# Reading a Helical Binder Against the Bdf2 Bromodomain

## The two chains

The target was the bromodomain of Bromodomain-containing factor 2 (Bdf2) from *Saccharomyces cerevisiae*. Bromodomains are best known for recognizing acetylated lysines.

Target sequence: KTLQKKFRTCLKILKVLMSKKNSDINFPFLQPVDPIALNLPNYFDVVKNPMDLGTISNNLMNWKYKTIDQFVDDLNLVFYNCFQFNPEGNEVHSMGKKLKELFNFHWLEN

The binder was a 79-residue helical minibinder, and every swap below was made in it.

Starting binder sequence: EELSEEERRRRRRRRRQMRRVMRRNLRILRRMRRRARRGGEPEQNVDMFRQLLLQFLRKMLKDGLDEDDFDDFMDQIAQ

Computed backbone of the complex, before any changes:
């Protein structure tokens, strides 16, 4: 597959993760975390490299990624940050885990 | 006329889905609040989830949730 086709597949998978069909698990991840709005004063102490699905979507549309691995790294960063800030037992951790499983499912199909 | 009815059906389906999703998340919030009263859920977790739901509810209003549903869900989040 050409690199352009691979990035189109990445965008398709990302749209699934952001879709309204998955809104019960994706709403914490659609935009950058705003620590003031969410009252999380320690967020940037724990999360050194913020990332979210909206930023990844913009990066794809603006050709910021040079390799497929860069896209996957940013997606895994979303999940890593989620798990670092939200321990097991936290509802947002559970949502992140389900979203990661959804990504892996669609990634293996492609 | 056909386009108008089809659009009305699509809008009703979207609103039903939005209500279903919000009701599920409100059940989660209520469980978190009960656990917090028993000391099993940190209050910071409850407050964070509540603020995430408020953010989500505002998005739903932009996406076509009617104002009566918005007010009802807002009241439930505030409890």
């Amino acid at each position: 597959k050409t690199l352009q086709k691979k990035f189109r597949t990445c965008l398709k998978i990302l749209k699934v993760l952001m879709s309204k069909k998955n809104s019960d698990i994706n709403f914490p991840f659609l935009q950058p975390v705003d620590p003031i709005a969410l009252n999380l004063p320690n967020y940037f102490d724990v999360v050194k490299n913020p990332m979210d699905l909206g930023t990844i979507s913009n990066n794809l549309m603006n050709w910021k990624y040079k390799t497929i691995d860069q896209f996957v790294d940013d997606l895994n960063l979303v999940f890593y940050n989620c798990f670092q800030f939200n321990p097991e037992g936290n509802e947002v951790h559970s949502m992140g885990k389900k979203l990661k499983e959804l990504f892996n499912f669609h990634w293996l199909e492609n | 006329e056909e386009l108008s009815e089809e659009e009305r059906r699509r809008r009703r389906r979207r609103r039903r889905q939005m209500r279903r999703v919000m009701r599920r998340n409100l059940r989660i919030l209520r469980r978190m609040r009960r656990r917090a009263r028993r000391g099993g859920e940190p209050e910071q977790n409850v407050d964070m989830f509540r603020q995430l739901l408020l953010q989500f509810l505002r998005k739903m209003l932009k996406d076509g949730l009617d104002e009566d549903d918005f007010d009802d869900f807002m009241d439930q989040i505030a409890q």

All the structures here, and every effect on binding, came from a structure prediction model and not from a laboratory test. Whether any of these designs truly binds is unknown.

## The site

The target's surface had a greasy center and a polar rim. Phe27, Pro28 and Leu30 lay in loops, with Leu38, Phe85, Val92 and Met95 on nearby helices. Around them sat Lys20, Asp24 and Glu91, which carry charge, and Asn39 and Asn90, which are polar.

The starting binder covered this site with two helices. From helix 2, Met48, Phe49, Leu52, Leu53 and Phe56 pressed into the greasy center. Helix 1 ran along the rim, where Arg24 paired with the target's Asp24 and Gln17 hydrogen-bonded to the backbone of Lys20. This design was the first baseline. Each trial was compared with the baseline of the moment, which changed only when a variant was predicted to be better.

## Helix 2 and the Phe27 loop

**Trial 1.** Regarding the target, the Gln55 to Phe variant was predicted to be a far worse binder than the baseline. Gln55, on helix 2, had only grazed the target's Phe27 and Gln31. With Phe there, the model gave no placement reliable enough to read contacts from. One inference is that a large, greasy ring suited this partly polar spot poorly. The baseline stayed as it was.

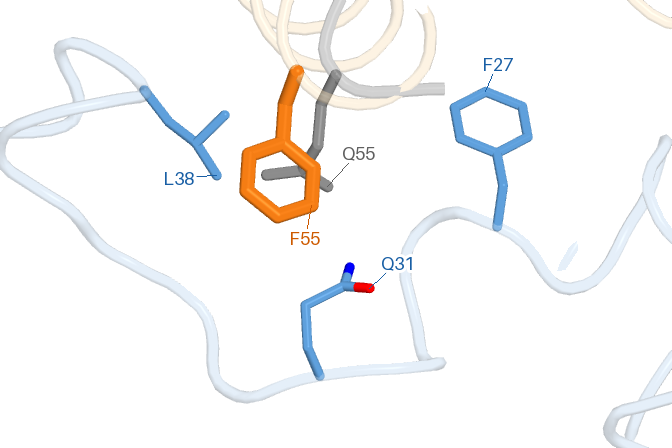
Binder residue 55 in the Gln55 to Phe swap, old side chain gray and new one orange, with the target's Phe27, Gln31 and Leu38 in blue. Dashes in these pictures mark polar contacts in a single prediction; a bond that most other predictions lack is treated as absent in the text.

**Trial 2.** So here's the deal with the variant combining Gln17 to Arg, Phe56 to Tyr and Asp63 to Glu: it was predicted to bind the target worse, though not drastically. In the baseline, Gln17 bonded to Lys20's backbone, Phe56 packed against Ser23 and Phe27, and Asp63 formed a salt bridge with Lys20. None of the three replacements could be placed with confidence. Arg17 may have brought unwelcome positive charge toward Lys20, but the trial could not separate the three swaps. The baseline was kept.

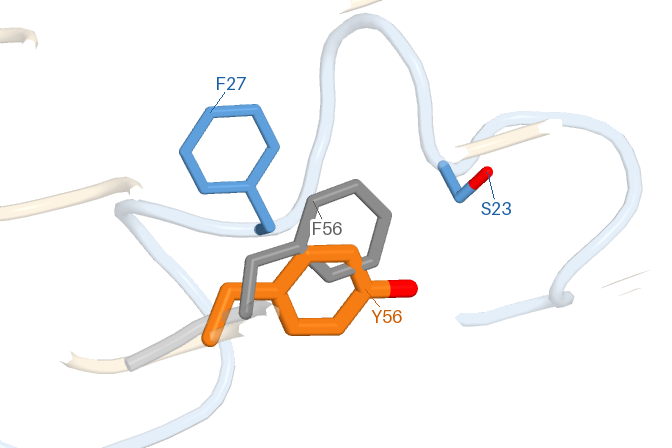
The Phe56 to Tyr swap beside the target's Ser23 and Phe27.

**Trial 3.** Tried Leu52 to Arg; binding to the target was predicted to drop sharply. Leu52 sat mid-helix, packed against the target's Phe27, Pro28 and Leu38. The variant's pose was too uncertain to show where Arg52 went. The likely problem was a charged side chain in a greasy setting that offered it no partner. The baseline did not change.

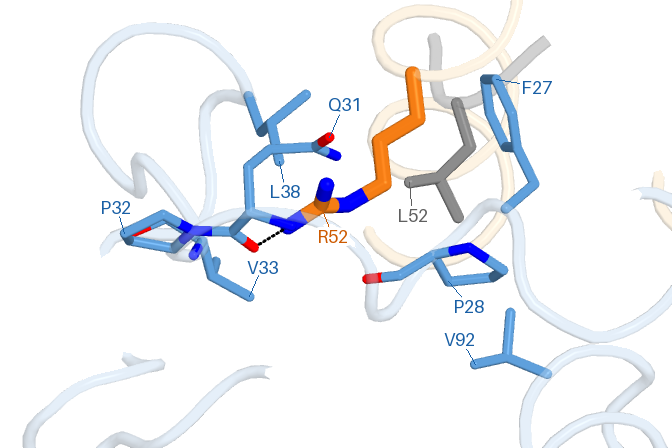
The Leu52 to Arg swap, with the target's Phe27, Pro28, Gln31, Pro32, Val33, Leu38 and Val92.

**Trial 4.** Status of Asp47 to Val with Leu52 to Phe: affinity was predicted to be greatly diminished versus the baseline. Asp47 had hydrogen-bonded to the target's Asn39, a bond that Val's side chain cannot make. Leu52 was the same greasy contact as before, now swapped for a bulkier ring. No dependable pose emerged, so the damage could not be assigned to either swap. The earlier design remained the baseline.

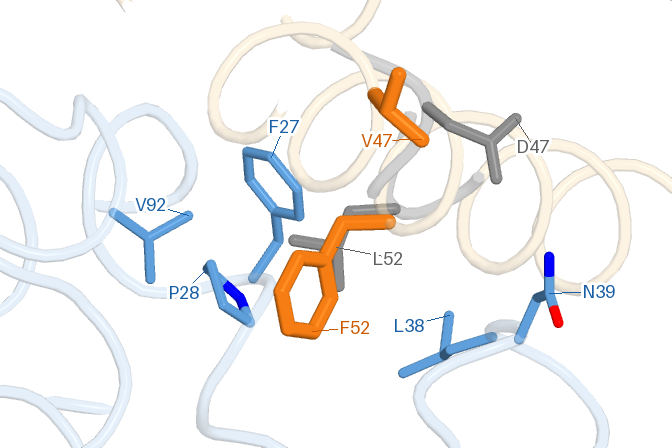
The Leu52 to Phe and Asp47 to Val swaps near the target's Phe27, Pro28, Leu38, Asn39 and Val92.

**Trial 5.** Regarding the target, the variant with Arg24 to Phe, Phe49 to Leu and Phe56 to Met was predicted to be a far worse binder than the baseline. Arg24, on helix 1, had paired with the target's Asp24, although it also lay near the like-charged Lys98. Phe49 had packed on Phe27, Glu91 and Met95, and Phe56 on Ser23 and Phe27. The new contacts could not be read. Losing the charge pair with Asp24 is one plausible cost among three entangled changes. The variant was set aside.

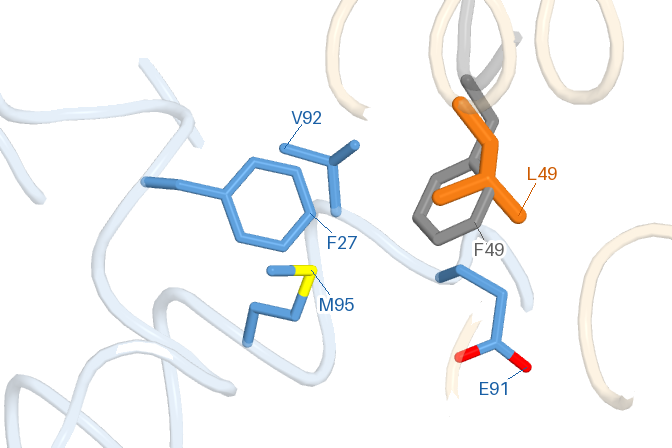
The Phe49 to Leu swap, with the variant laid onto the earlier design's pose, near the target's Phe27, Glu91, Val92 and Met95.

**Trial 6.** So here's the deal with the Leu53 to Phe variant: it was predicted to bind the target far worse. Leu53 had packed on the target's Phe27. Phe is greasy too, so polarity was not the issue; its extra bulk is the likelier culprit. That stayed an inference, because the predicted complex was too unsettled to show the ring's position. The baseline held.

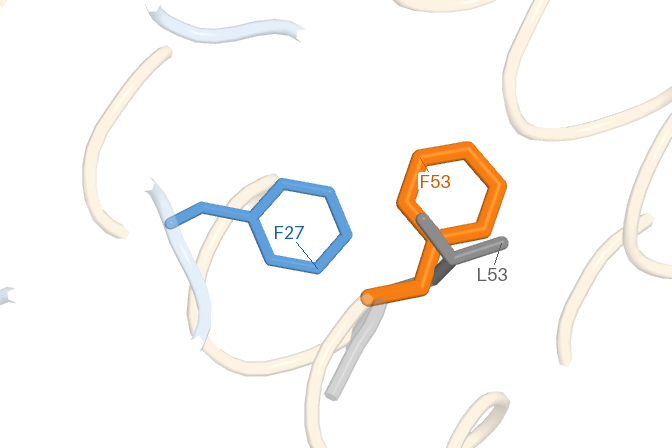
The Leu53 to Phe swap facing the target's Phe27.

## Around Leu38 and the Asp24 loop

**Trial 7.** Tried Gln51 to Asn; binding to the target was predicted to rise sharply. Gln51, on helix 2, had packed on the target's Leu38 without a hydrogen bond. Asn51 kept that packing, and its side chain also hydrogen-bonded to Leu38's backbone. Both residues carry an amide, so the shorter side chain probably placed it better here. This variant became the new baseline.

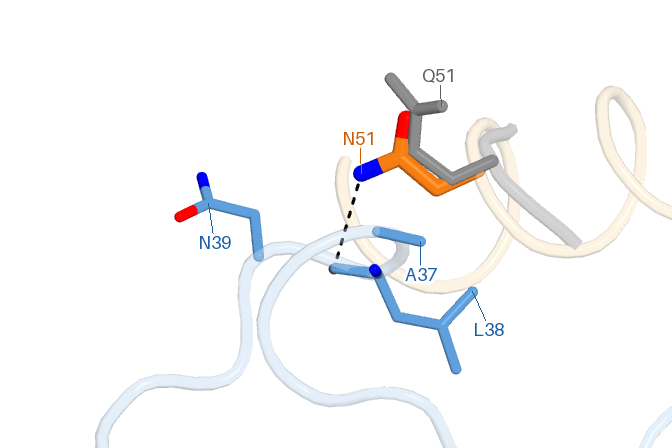
The Gln51 to Asn swap beside the target's Ala37, Leu38 and Asn39.

**Trial 8.** Status of Met18 to Asp, Asn25 to Gln and Lys59 to Arg: affinity was predicted to improve over the baseline. On helix 1, Asn25 had packed on the target's Phe27. Gln25 kept that contact and added a side-chain hydrogen bond to Asp24's backbone. On helix 2, Lys59 had scarcely met Leu30, whereas Arg59 packed on it and hydrogen-bonded to Gln31. Residue 18 had no steady contact either way, and Asp63's salt bridge with Lys20 disappeared. The added polar contacts may have outweighed that loss, but the swaps were not tested separately. All three were carried forward.

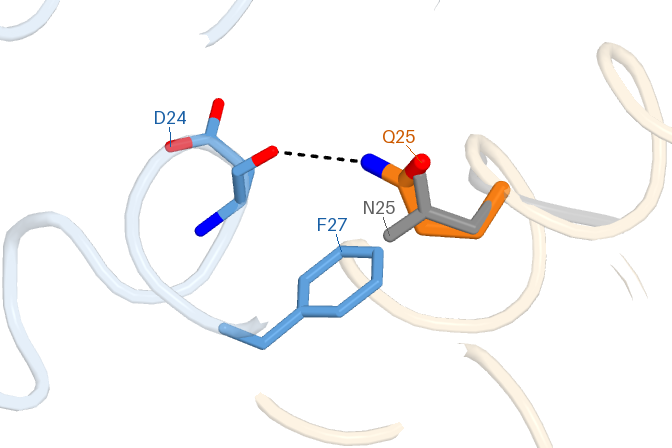
The Asn25 to Gln swap near the target's Asp24 and Phe27.

**Trial 9.** Regarding the target, the variant with Gln25 to Asn and Met48 to Arg was predicted to be a far worse binder than the baseline. The first swap gave up the side chain that bonded to Asp24's backbone. The second replaced Met48, which had packed on the target's Leu40, Phe85 and Val92. The model lost its confident pose. Asn25 had been present in an earlier baseline, so suspicion fell more on the charged Arg48 among greasy neighbors, though this pair could not prove it. Neither swap was kept.

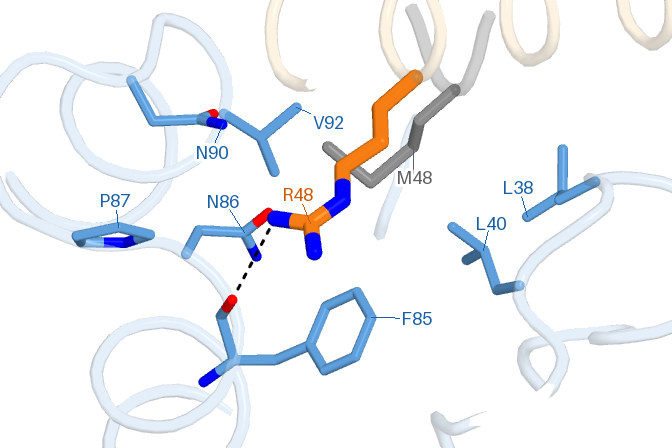
The Met48 to Arg swap, with the target's Leu38, Leu40, Phe85, Asn86, Pro87, Asn90 and Val92.

## The Lys20 end and the Glu91 helix

**Trial 10.** So here's the deal with the variant carrying Gln17 to His and Met74 to Lys: it was predicted to bind the target better. In this baseline Gln17 no longer held a steady contact, but His17's side chain hydrogen-bonded to the backbone of the target's Lys20. Residue 74, on helix 3, touched nothing steadily before or after. Arg14 now sat near the like-charged Lys20, which would not be expected to help. The new bond offers a reasonable explanation, but Lys74's share is unknown. The pair entered the baseline.

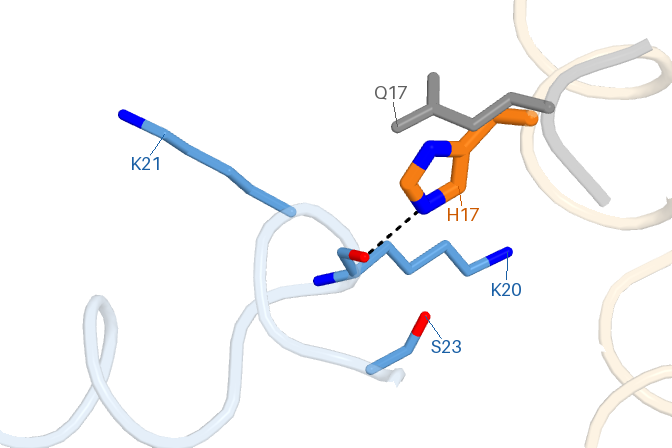
The Gln17 to His swap near the target's Lys20, Lys21 and Ser23.

**Trial 11.** Tried Ile28 to Leu, Phe49 to Met and Leu53 to Ile; binding to the target was predicted to hold about steady. Leu28 still packed on the target's Glu91, and Ile53 still packed on Phe27. Met49 kept Phe27 but traded Glu91 for Met95. Elsewhere, the hydrogen bonds from His17 and Gln25 were lost, while Arg35 gained a salt bridge with Glu91. Similar greasy character and offsetting contacts could account for the near-tie. With no predicted gain, the baseline stayed.

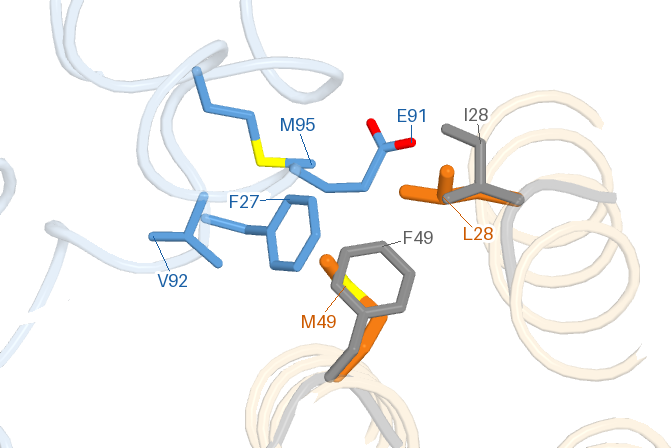
The Phe49 to Met and Ile28 to Leu swaps near the target's Phe27, Glu91, Val92 and Met95.

**Trial 12.** Status of Phe56 to Gly with Asp63 to Leu: affinity was predicted to be greatly diminished versus the baseline. Phe56 had packed on the target's Ser23 and Phe27; Gly56 made no steady contact. Asp63, once more paired with Lys20 in the baseline model, gave way to a Leu that also made none. The simplest reading is that a greasy ring and a charge partner were both removed, in unknown proportion. The baseline stood.

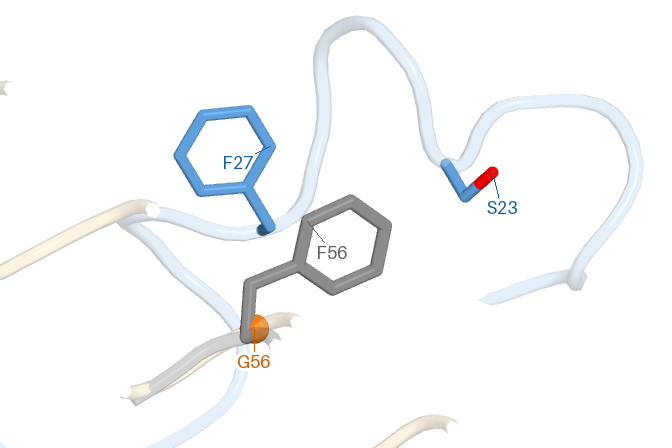
The Phe56 to Gly swap beside the target's Ser23 and Phe27.

**Trial 13.** Regarding the target, the Phe49 to Leu variant was predicted to be a far worse binder than the baseline. Here the swap stood alone. Leu49 still packed on the target's Phe27 but lost Glu91, and it did not pick up Met95 as Met49 had. A shorter side chain that covered less of the target fits both results. His17 and Gln25 also lost their bonds to the backbones of Lys20 and Asp24, although Gln25 found Ser23's backbone instead. Phe49 was retained.

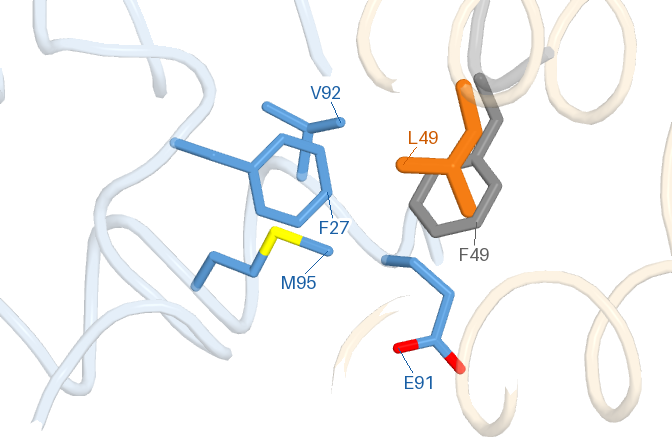
The Phe49 to Leu swap near the target's Phe27, Glu91, Val92 and Met95.

## From the Glu91 helix back to Leu38

**Trial 14.** So here's the deal with the variant joining Gln25 to Glu, Met48 to Ala and Phe49 to His: it was predicted to bind the target far worse. Glu25 kept Phe27 but lost its bond to Asp24's backbone and lay near Glu91, another negative charge. Ala48 reached only Leu40, losing Phe85 and Val92. His49 kept Glu91 but lost Phe27. Lost greasy coverage and like charges together could explain the drop, without showing which mattered most. The baseline was unchanged.

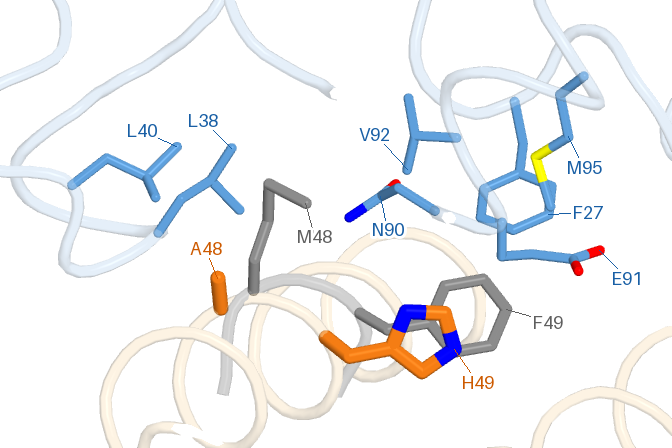
The Met48 to Ala and Phe49 to His swaps, with the target's Phe27, Leu38, Leu40, Asn90, Glu91, Val92 and Met95.

**Trial 15.** Tried Leu53 to Tyr, Phe56 to Leu and Asp63 to Ser; binding to the target was predicted to drop sharply. Tyr53 only skimmed Phe27, where Leu53 had packed. Leu56 kept Phe27 but lost Ser23. At position 63, the salt bridge gave way to a hydrogen bond from the binder's own backbone to Lys20. Asn45 and Asn51 also lost their hydrogen bonds to the target. Weaker packing and a missing charge pair were plausible causes, still bundled together. None of the swaps was adopted.

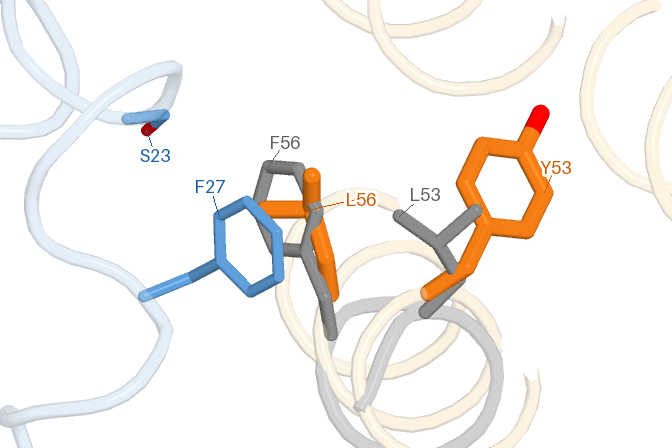
The Phe56 to Leu and Leu53 to Tyr swaps near the target's Ser23 and Phe27.

**Trial 16.** Status of Asp47 to Tyr, Asn51 to Gln and Arg59 to Gln: affinity was predicted to be greatly diminished versus the baseline. Tyr47 packed on Leu38 and Asn39, which Asp47 had only brushed. Gln51 still packed on Leu38 but lost the bond to its backbone, and Gln59 lost both Leu30 and Gln31. Extra contact from Tyr47 evidently did not make up for the rest. The loss of polar bonds is a fair inference, consistent with the single swap at position 51. The baseline survived.

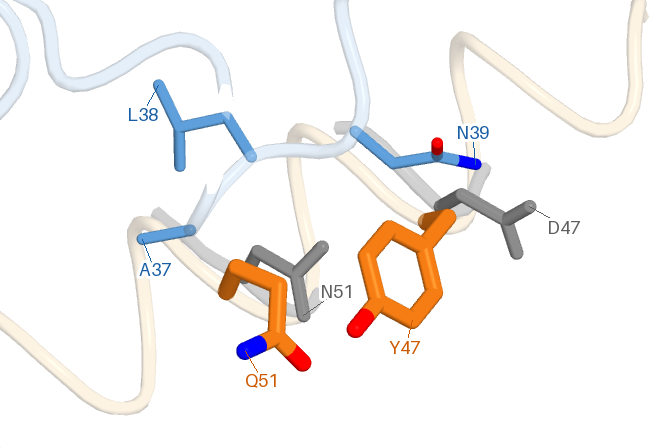
The Asn51 to Gln and Asp47 to Tyr swaps near the target's Ala37, Leu38 and Asn39.

## The assembled interface

The overall best was the design from trial 10, predicted to bind far better than the start. It carried Gln17 to His, Met18 to Asp, Asn25 to Gln, Gln51 to Asn, Lys59 to Arg and Met74 to Lys.

Final binder sequence: EELSEEERRRRRRRRRHDRRVMRRQLRILRRMRRRARRGGEPEQNVDMFRNLLLQFLRRMLKDGLDEDDFDDFKDQIAQ

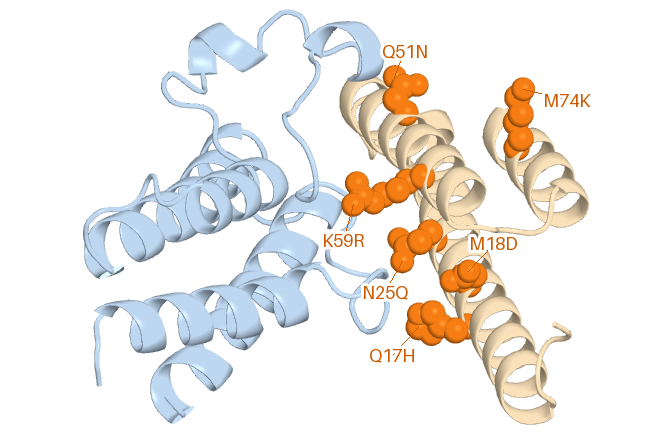
The whole final complex, target pale blue and binder pale orange, with side chains that differ from the start as orange spheres.

## What this target wants from a binder

The predictions favor a greasy core on helix 2, fitted closely to the target. Leu52 serves Phe27, Pro28 and Leu38; Arg alone there was heavily penalized, and Phe failed alongside another swap. At position 53, Leu suits Phe27, Ile was tolerated in a group, and the larger Phe failed alone. Phe49 is favored over Leu, while Met was tolerated in company. Met48 and Phe56 look valuable too, but their replacements were tested only in groups.

Around that core, the predictions favor polar side chains matched to specific partners. Asn51, bonding to Leu38's backbone, has the clearest support. Gln25 toward Asp24's backbone, Arg59 toward Gln31 and His17 toward Lys20's backbone all arrived in favorable groups, so their separate shares are unsettled. Arg24 facing Asp24 and Asp63 facing Lys20 make sensible charge pairs, again without isolated tests. Asp18 and Lys74 made no steady contact, so the contacts do not explain what they contribute.

What to avoid, by the same predictions, is charge buried against the greasy center, extra bulk at position 53, a large ring at position 55, and side chains too short to cover the Glu91 helix from position 49. More contact is not automatically better: the contact has to suit its neighbors without costing the bonds around it.